# Shaping an antibody interface with FK506-binding protein 1B

Target, FK506-binding protein 1B from Eurotiomycetes: MNPPQGVTKTILRPGNGRDSPHTGDTVIIDYTGYLYDDTRGENEYFMGTQFDTSQGRGPLKTEIGVGKVILGWDKGVQQMTLGEKAILTISSDNGYGKRGFPGLIPPDSGLVLYVCSPAG

Starting antibody Fv: VH: QVQLVQSGAEVKKPGASVKVSCKASGYGFILFDFHWVRQAPGQGLEWMGYILHHNGVAKYNEKFRGKATMTSDTSASTAYMELSSLRSDDTAVYYCARASDTSWSFAYWGQGTTVTVSS VL: DIVMTQSPSTLSASVGDRVTITCKASQDLSDDVAWYQQKPGKAPKLLISDASKLQSGVPSRFSGSGSGTEFTLTISSLQPDDFATYFCQQTKTPLATFGQGTKLEIK

Predicted starting complex, target first:
């Protein structure tokens, strides 16, 4: 089963409900990324094999909405509010598509990002 | 906007080496691979290899193993390609390129660096 | 490994003509083919990805078709700006291979 088209956000902890990043804003976020795995099911948020994490490196600081990260990240993080913790479920074409990323992400992989806005 | 800006033209004698740079901007450098493509005068395009910036691993077209060395400096968002033991048939335009977000098509290209090897 | 054979090598045509350039692959690529335009002294410009997906800013007179092992680039009504060299590329793997190129010249 493939993830829904685009980016689907599942809120684990609500943010302040009003302060979302605008295009070009710098955000500071903690994340862990997983391959989408339909055998894990909804209760595990379809989290498969981990491919990346900010754990041990400190939060990611990046401009958002400007293509410095994959499209699904740009779209999903812009929909988060300050202090929010969420799962972003990303279809393949909002990630790396049919190319994938050598050694980390197979072709046509959906992605699941566990994201926490650090100022919450 | 994604931009790849290459170092300027080089004229070298046989036996010398040259290091071409390609500075990226407008995207997360570490999130994408970098490719190098050669075009000899009047000839087609020839893929030389790619480098993955997060771990420094390079994959070479076998034709260029031992000739080309690809490296990167993630703090400067810059990739490098060094050509060693230059010969006259290394005369070419050398391009850096980045694949599209979701396919191996090359959506972004540097302007090219002409390397001329002559005695 | 994947060989791309492009034809013709040179194509002479007039403004307003419909032209077709063919690329054959040594193995099944599904739709994993890109097409590029290159003008003298310039980097290649991506026109078409995934065999038929027109890139942003590329005129609609350009179209791509094909799947499997045979692919075509078509220019429906040739304009003066279209005289250039065209390349196909397999995009199935990151180990890119290009066709030999087709030089499109004014008749």
């Amino acid at each position: 089963m493939n993830p829904p088209q685009g980016v689907t956000k599942t809120i684990l902890r609500p943010g302040n409900g009003r302060d979302s990043p605008h295009t070009g804003d710098t955000v500071i976020i903690d994340y862990t990324g997983y391959l989408y795995d339909d055998t894990r099911g909804e209760n595990e948020y379809f989290m498969g094999t981990q491919f990346d994490t900010s754990q041990g490196r400190g939060p990611l600081k990046t401009e958002i909405g400007v293509g410095k990260v994959i499209l699904g990240w740009d779209k999903g993080v812009q929909q988060m509010t300050l202090g929010e913790k969420a799962i972003l479920t990303i279809s393949s074409d909002n990630g790396y598509g049919k190319r994938g990323f050598p050694g980390l992400i197979p072709p046509d992989s959906g992605l699941v990002l566990y994201v926490c806005s650090p100022a919450g | 906007q994604v931009q790849l800006v290459q170092s300027g033209a080089e004229v070298k004698k046989p036996g010398a080496s040259v290091k071409v740079s390609c500075k990226a901007s407008g995207y997360g450098f570490i999130l994408f691979d970098f490719h190098w493509v050669r075009q000899a005068p009047g000839q087609g395009l020839e893929w030389m290899g790619y480098i993955l910036h997060h771990n420094g691993v390079a994959k070479y077209n076998e034709k260029f193993r031992g000739k080309a060395t690809m490296t990167s400096d993630t703090s400067a968002s810059t990739a490098y390609m060094e050509l060693s033991s230059l010969r006259s048939d290394d005369t070419a335009v050398y391009y850096c390129a980045r694949a599209s977000d979701t396919s191996w098509s090359f959506a972004y290209w540097g302007q090219g660096t002409t390397v001329t090897v002559s005695s | 490994d994947i060989v791309m054979t492009q034809s013709p090598s040179t194509l002479s045509a007039s403004v307003g003509d419909r032209v077709t350039i063919t690329c054959k692959a040594s193995q099944d690529l599904s739709d994993d083919v890109a097409w590029y335009q290159q003008k003298p002294g310039k980097a290649p410009k991506l026109l078409i990805s995934d065999a038929s997906k027109l890139q942003s800013g590329v005129p609609s007179r350009f179209s791509g078709s094909g799947s499997g092992t045979e692919f075509t680039l078509t220019i429906s009504s040739l304009q003066p700006d279209d005289f250039a060299t065209y390349f196909c590329q397999q995009t199935k793997t990151p180990l890119a291979t290009f066709g030999q190129g087709t030089k499109l010249e004014i008749k």

The site centres on target Tyr96 and the following loop, with positively charged Lys98 and Arg99 and hydrophobic Phe101, Pro102 and Leu104. Another target loop adds Lys68 and Val69. Numbering is sequential along each chain. All structures and binding outcomes here come from computation, not measurement.

## Variant 1

Could you help me understand how changing heavy-chain histidine 54 to tyrosine affects target recognition?

Prediction: Recognition looks essentially the same. Either ring rests against target Phe101 and Leu104, so tyrosine apparently adds little. Histidine stays.

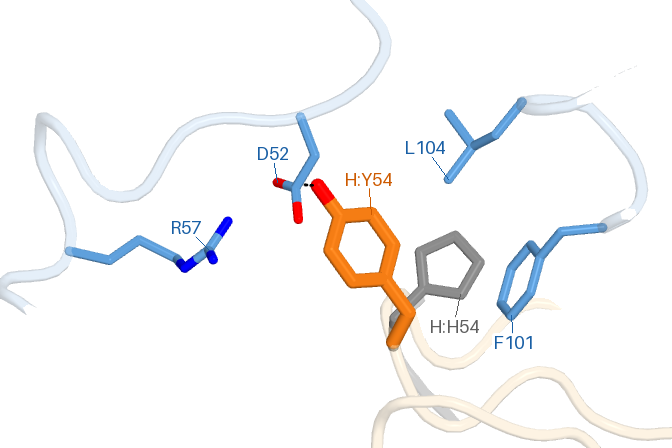
Heavy-chain histidine 54 (gray) to tyrosine (orange), with target Asp52, Arg57, Phe101 and Leu104 in blue. In every panel, a dashed line is a polar contact in that particular model; the description keeps to bonds found in a majority of the models.

## Variant 2

Is it true that mutating heavy-chain glycine 28 to serine and serine 103 to aspartate leaves binding unaffected?

Prediction: No, binding rises, and this becomes the working design. Position 28 keeps its backbone hydrogen bond with target Lys68. Ser103 only grazes target Arg99, whereas Asp103 lies against target Lys98. Negative charge plausibly suits that basic loop, though neither mutation is tested alone.

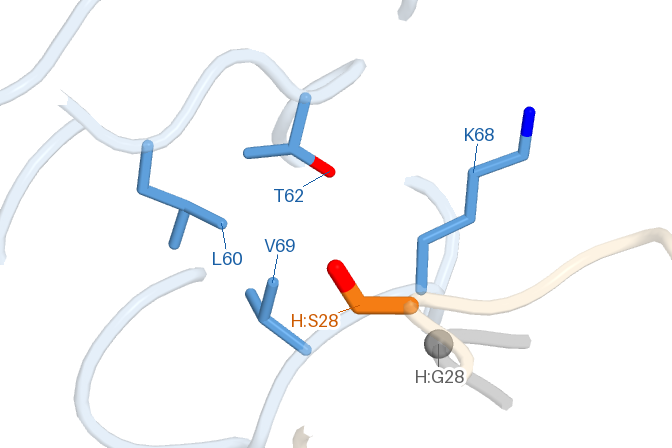
Heavy-chain glycine 28 to serine, with target Leu60, Thr62, Lys68 and Val69.

## Variant 3

How does mutating light-chain proline 94 to arginine alter the interaction?

Prediction: It is greatly diminished, so proline stays. Proline just brushes target Pro102, and the variant cannot be placed reliably. Losing proline's rigidity or adding positive charge near a basic site might be responsible.

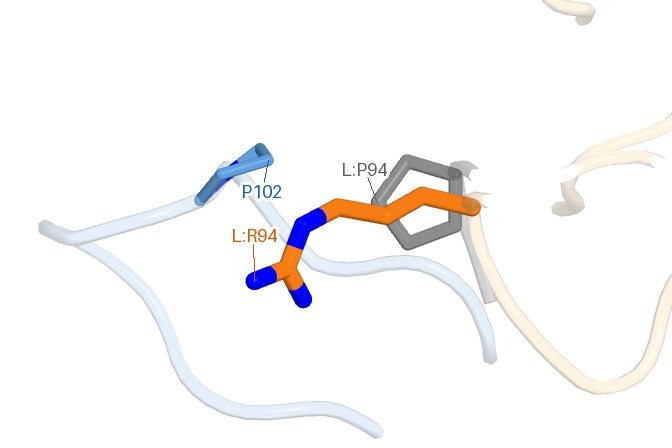
Light-chain proline 94 to arginine, with target Pro102.

## Variant 4

I'm curious: does changing heavy-chain serine 28 to aspartate and leucine 31 to phenylalanine hold the target more firmly?

Prediction: No, about as firmly as the working design, which stands. Asp28 adds a hydrogen bond to target Thr62 and contact with Val69, while Phe31 also reaches target Tyr31 and Leu60. The earlier contacts persist, so extra contacts alone need not improve a design.

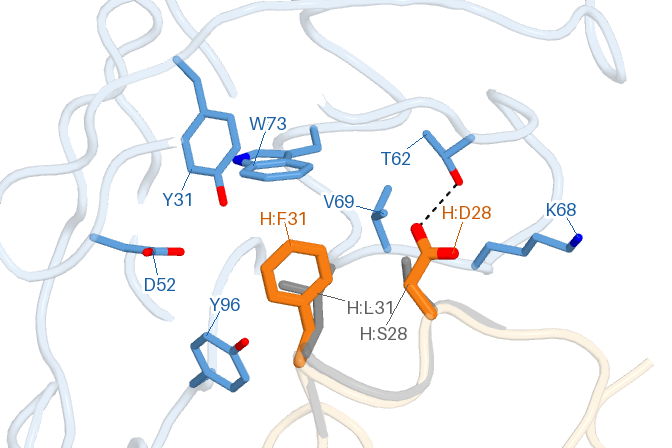
Heavy-chain serine 28 to aspartate and leucine 31 to phenylalanine, with target Tyr31, Thr62, Lys68, Val69 and Tyr96.

## Variant 5

What happens to recognition on changing heavy-chain threonine 102 to histidine?

Prediction: Recognition suffers badly, and threonine stays. Both residues sit against target Tyr96 and Gly97 and form backbone hydrogen bonds with Lys98 and Arg99. Histidine even adds hydrogen bonds to the target backbone at Asp93 and Gly95. These contacts do not explain the loss, although the ring may be too bulky here.

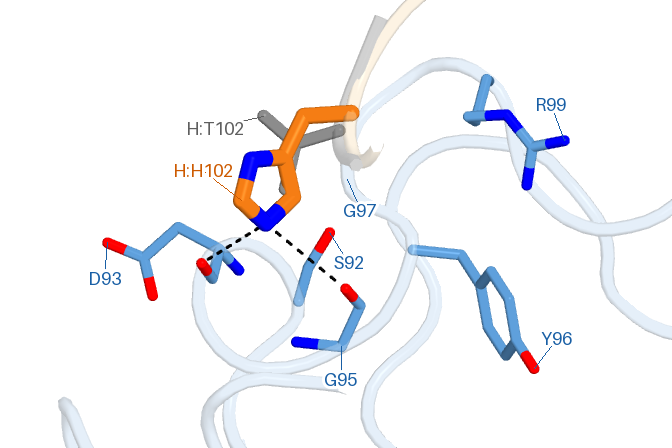
Heavy-chain threonine 102 to histidine, with target Asp93, Gly95, Tyr96, Gly97 and Arg99.

## Variant 6

Is binding unaffected by heavy-chain histidine 54 to tyrosine, now that this chain carries Ser28 and Asp103?

Prediction: No, binding drops, so histidine remains. Both rings again meet target Phe101 and Leu104, leaving the decline unexplained. The same mutation is neutral in variant 1, suggesting that its effect may depend on the surrounding sequence.

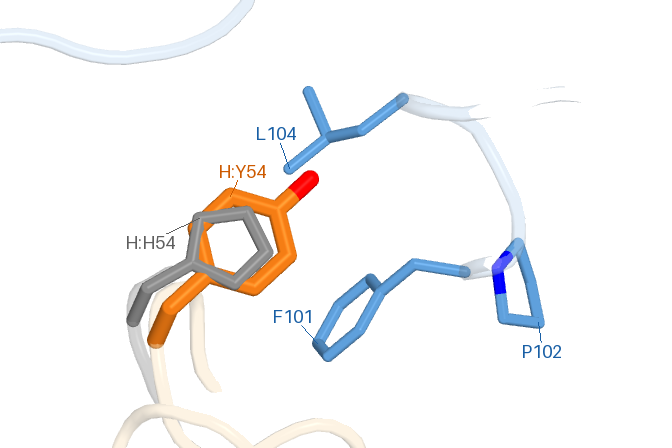
Heavy-chain histidine 54 to tyrosine, with target Phe101, Pro102 and Leu104.

## Variant 7

Can you state how heavy-chain tryptophan 104 to aspartate alters the interaction?

Prediction: It is sharply diminished, and tryptophan is kept. Trp104 lies against target Arg99 and Pro102 and hydrogen-bonds to the Arg99 backbone. The variant has no dependable modelled position, probably because a small acid cannot replace that broad aromatic surface.

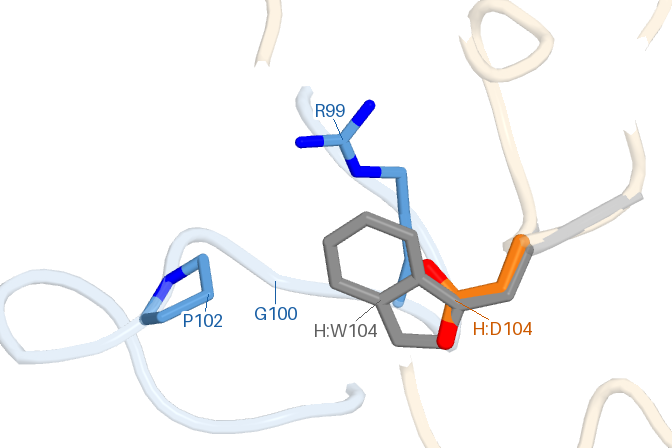
Heavy-chain tryptophan 104 to aspartate, overlaid on the earlier design's pose, with target Arg99, Gly100 and Pro102.

## Variant 8

Does heavy-chain aspartate 101 to glutamine give a firmer hold than the working design has?

Prediction: No, the hold is about the same, so aspartate stays. Asp101 skims target Gly95, Tyr96 and Arg99. Glutamine contacts target Ile70 and Gly95, hydrogen-bonds to the backbone of Leu71, Asn94 and Gly95, and bonds to Arg99 through its own backbone. However, heavy-chain Phe32 loses contact with target Tyr96, and heavy-chain Trp104 loses its hydrogen bond. Gains and losses may cancel.

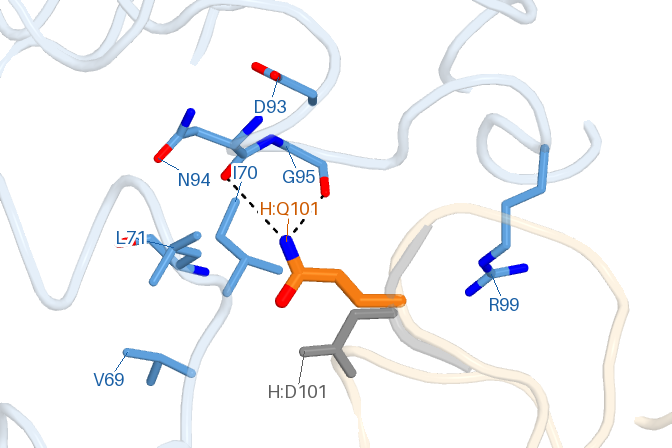
Heavy-chain aspartate 101 to glutamine, with target Ile70, Leu71, Asn94, Gly95 and Arg99.

## Variant 9

Could you explain the effect of heavy-chain aspartate 101 to arginine on recognition?

Prediction: Recognition is essentially unchanged, and aspartate remains. Arginine replaces glancing contacts with packing against target Ile70 and Leu71 and hydrogen bonds to the backbone of Asp93 and Gly95. Heavy-chain Trp104 again loses its hydrogen bond. Acidic, neutral and basic residues fare alike, so charge seems unimportant here.

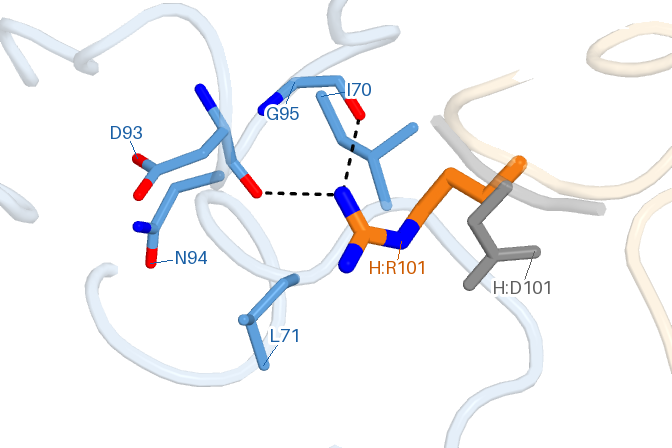
Heavy-chain aspartate 101 to arginine, with target Ile70, Leu71, Asp93 and Gly95.

## Variant 10

Is it true that heavy-chain aspartate 33 to glutamate makes no difference to binding?

Prediction: No, binding rises, and Glu33 joins the working design. Both acids form a salt bridge with target Arg99. Glutamate is one carbon longer, which may let the charges meet with less strain.

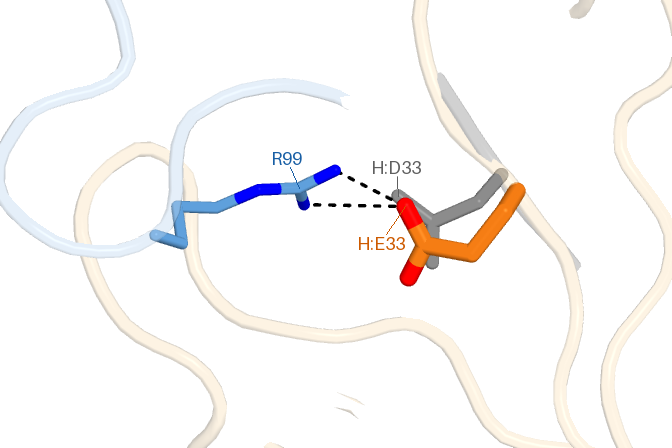
Heavy-chain aspartate 33 to glutamate, with target Arg99.

## Variant 11

How do heavy-chain leucine 52 to proline and threonine 102 to isoleucine together alter the interaction?

Prediction: It is greatly diminished, and neither is kept. Position 52 retains target Phe101 but loses Pro102, which light-chain Pro94 now contacts. Ile102 preserves threonine's packing and backbone bonds. Proline may distort its loop, or isoleucine may fit poorly, but their effects cannot be separated.

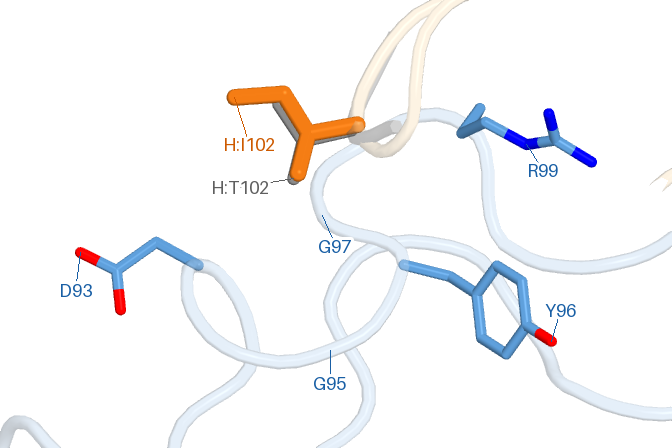
Heavy-chain threonine 102 to isoleucine, with target Tyr96, Gly97 and Arg99.

## Variant 12

Is the target held more firmly after changing heavy-chain tyrosine 27 to tryptophan and tryptophan 104 to aspartate?

Prediction: No, far less firmly, so both are discarded. In the working design, Tyr27 touches target Lys68, and Trp104 covers target Arg99 and Pro102. The variant yields no trustworthy arrangement. Asp104 alone is very damaging in variant 7 and could account for this, leaving the effect of Trp27 unknown.

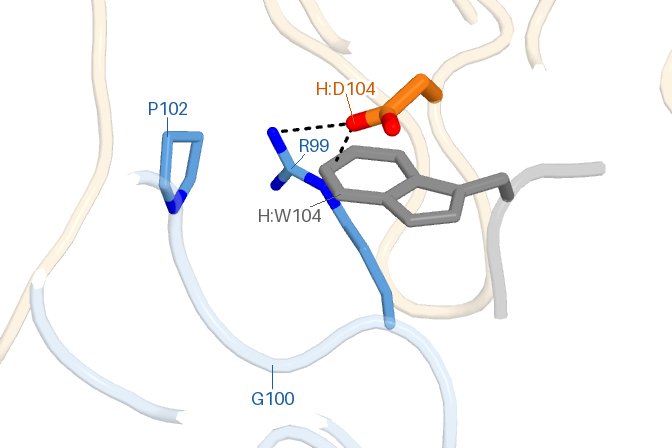
Heavy-chain tryptophan 104 to aspartate, with target Arg99, Gly100 and Pro102.

## Variant 13

Could you help me see what heavy-chain phenylalanine 29 to glycine does to recognition?

Prediction: Recognition improves, and Gly29 enters the working design. Phenylalanine has no consistent target contact, and glycine only brushes target Lys68 and Val69, but the neighbours rearrange. Heavy-chain Tyr27 gains target Val69, while heavy-chain Ser28 hydrogen-bonds to target Thr62 and settles against Lys68.

In exchange, heavy-chain Leu31 loses target Val69 and its backbone hydrogen bond to target Tyr96, and heavy-chain Phe32 also leaves Tyr96. Glycine's flexibility may let the whole loop seat itself better.

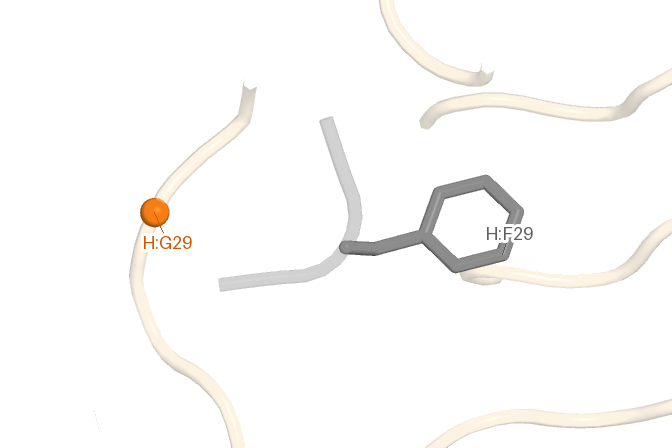
Heavy-chain phenylalanine 29 to glycine, with the old binder overlaid on the new pose.

## Variant 14

Is binding unaffected by mutating heavy-chain tyrosine 27 to isoleucine and tryptophan 104 to threonine?

Prediction: No, it drops steeply, and neither is adopted. Tyr27 rests on target Lys68 and Val69, and Trp104 on target Arg99 and Pro102. Without these rings, the binder's placement is uncertain. Lost aromatic packing is a likely cause, though neither mutation can be singled out.

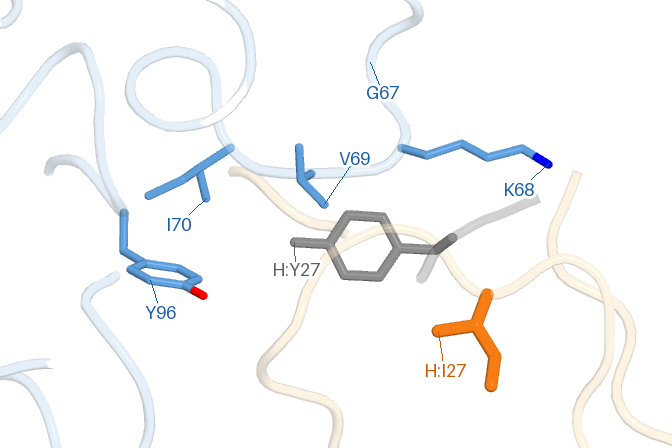
Heavy-chain tyrosine 27 to isoleucine, with target Gly67, Lys68, Val69, Ile70 and Tyr96.

## Which design is best overall?

Variant 13 is predicted to bind far better than the starting antibody, with a confidently modelled interface. It carries heavy-chain glycine 28 to serine, phenylalanine 29 to glycine, aspartate 33 to glutamate and serine 103 to aspartate.

Final design: VH: QVQLVQSGAEVKKPGASVKVSCKASGYSGILFEFHWVRQAPGQGLEWMGYILHHNGVAKYNEKFRGKATMTSDTSASTAYMELSSLRSDDTAVYYCARASDTDWSFAYWGQGTTVTVSS VL: DIVMTQSPSTLSASVGDRVTITCKASQDLSDDVAWYQQKPGKAPKLLISDASKLQSGVPSRFSGSGSGTEFTLTISSLQPDDFATYFCQQTKTPLATFGQGTKLEIK

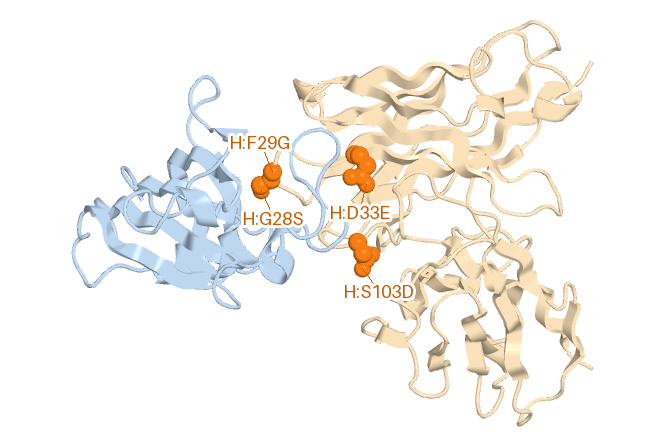
The final complex, with the target pale blue, the binder pale orange and side chains that differ from the start as orange spheres.

## What does this target want from a binder?

The predictions favor acids around the target's basic loop. Heavy-chain Glu33 pairs with target Arg99, while light-chain Asp31, Asp32 and Asp50 form salt bridges with target Lys98, with heavy-chain Asp103 alongside.

They also favor aromatic and hydrophobic packing. Heavy-chain Trp104 covers target Arg99 and Pro102, and heavy-chain Leu31, Tyr50, Leu52 and His54 share the target patch of Phe101, Pro102 and Leu104. Compact heavy-chain Thr102 suits the backbone pairing with target Lys98 and Arg99. Glycine at heavy-chain position 29 appears to help its neighbours Tyr27 and Ser28 engage target Thr62, Lys68 and Val69.

The predictions argue against replacing heavy-chain Trp104 with a small polar residue, enlarging heavy-chain Thr102 or putting arginine at light-chain position 94. Tyrosine at heavy-chain position 54 is neutral at best, and the extra contacts of glutamine or arginine at heavy-chain position 101 bring no predicted gain.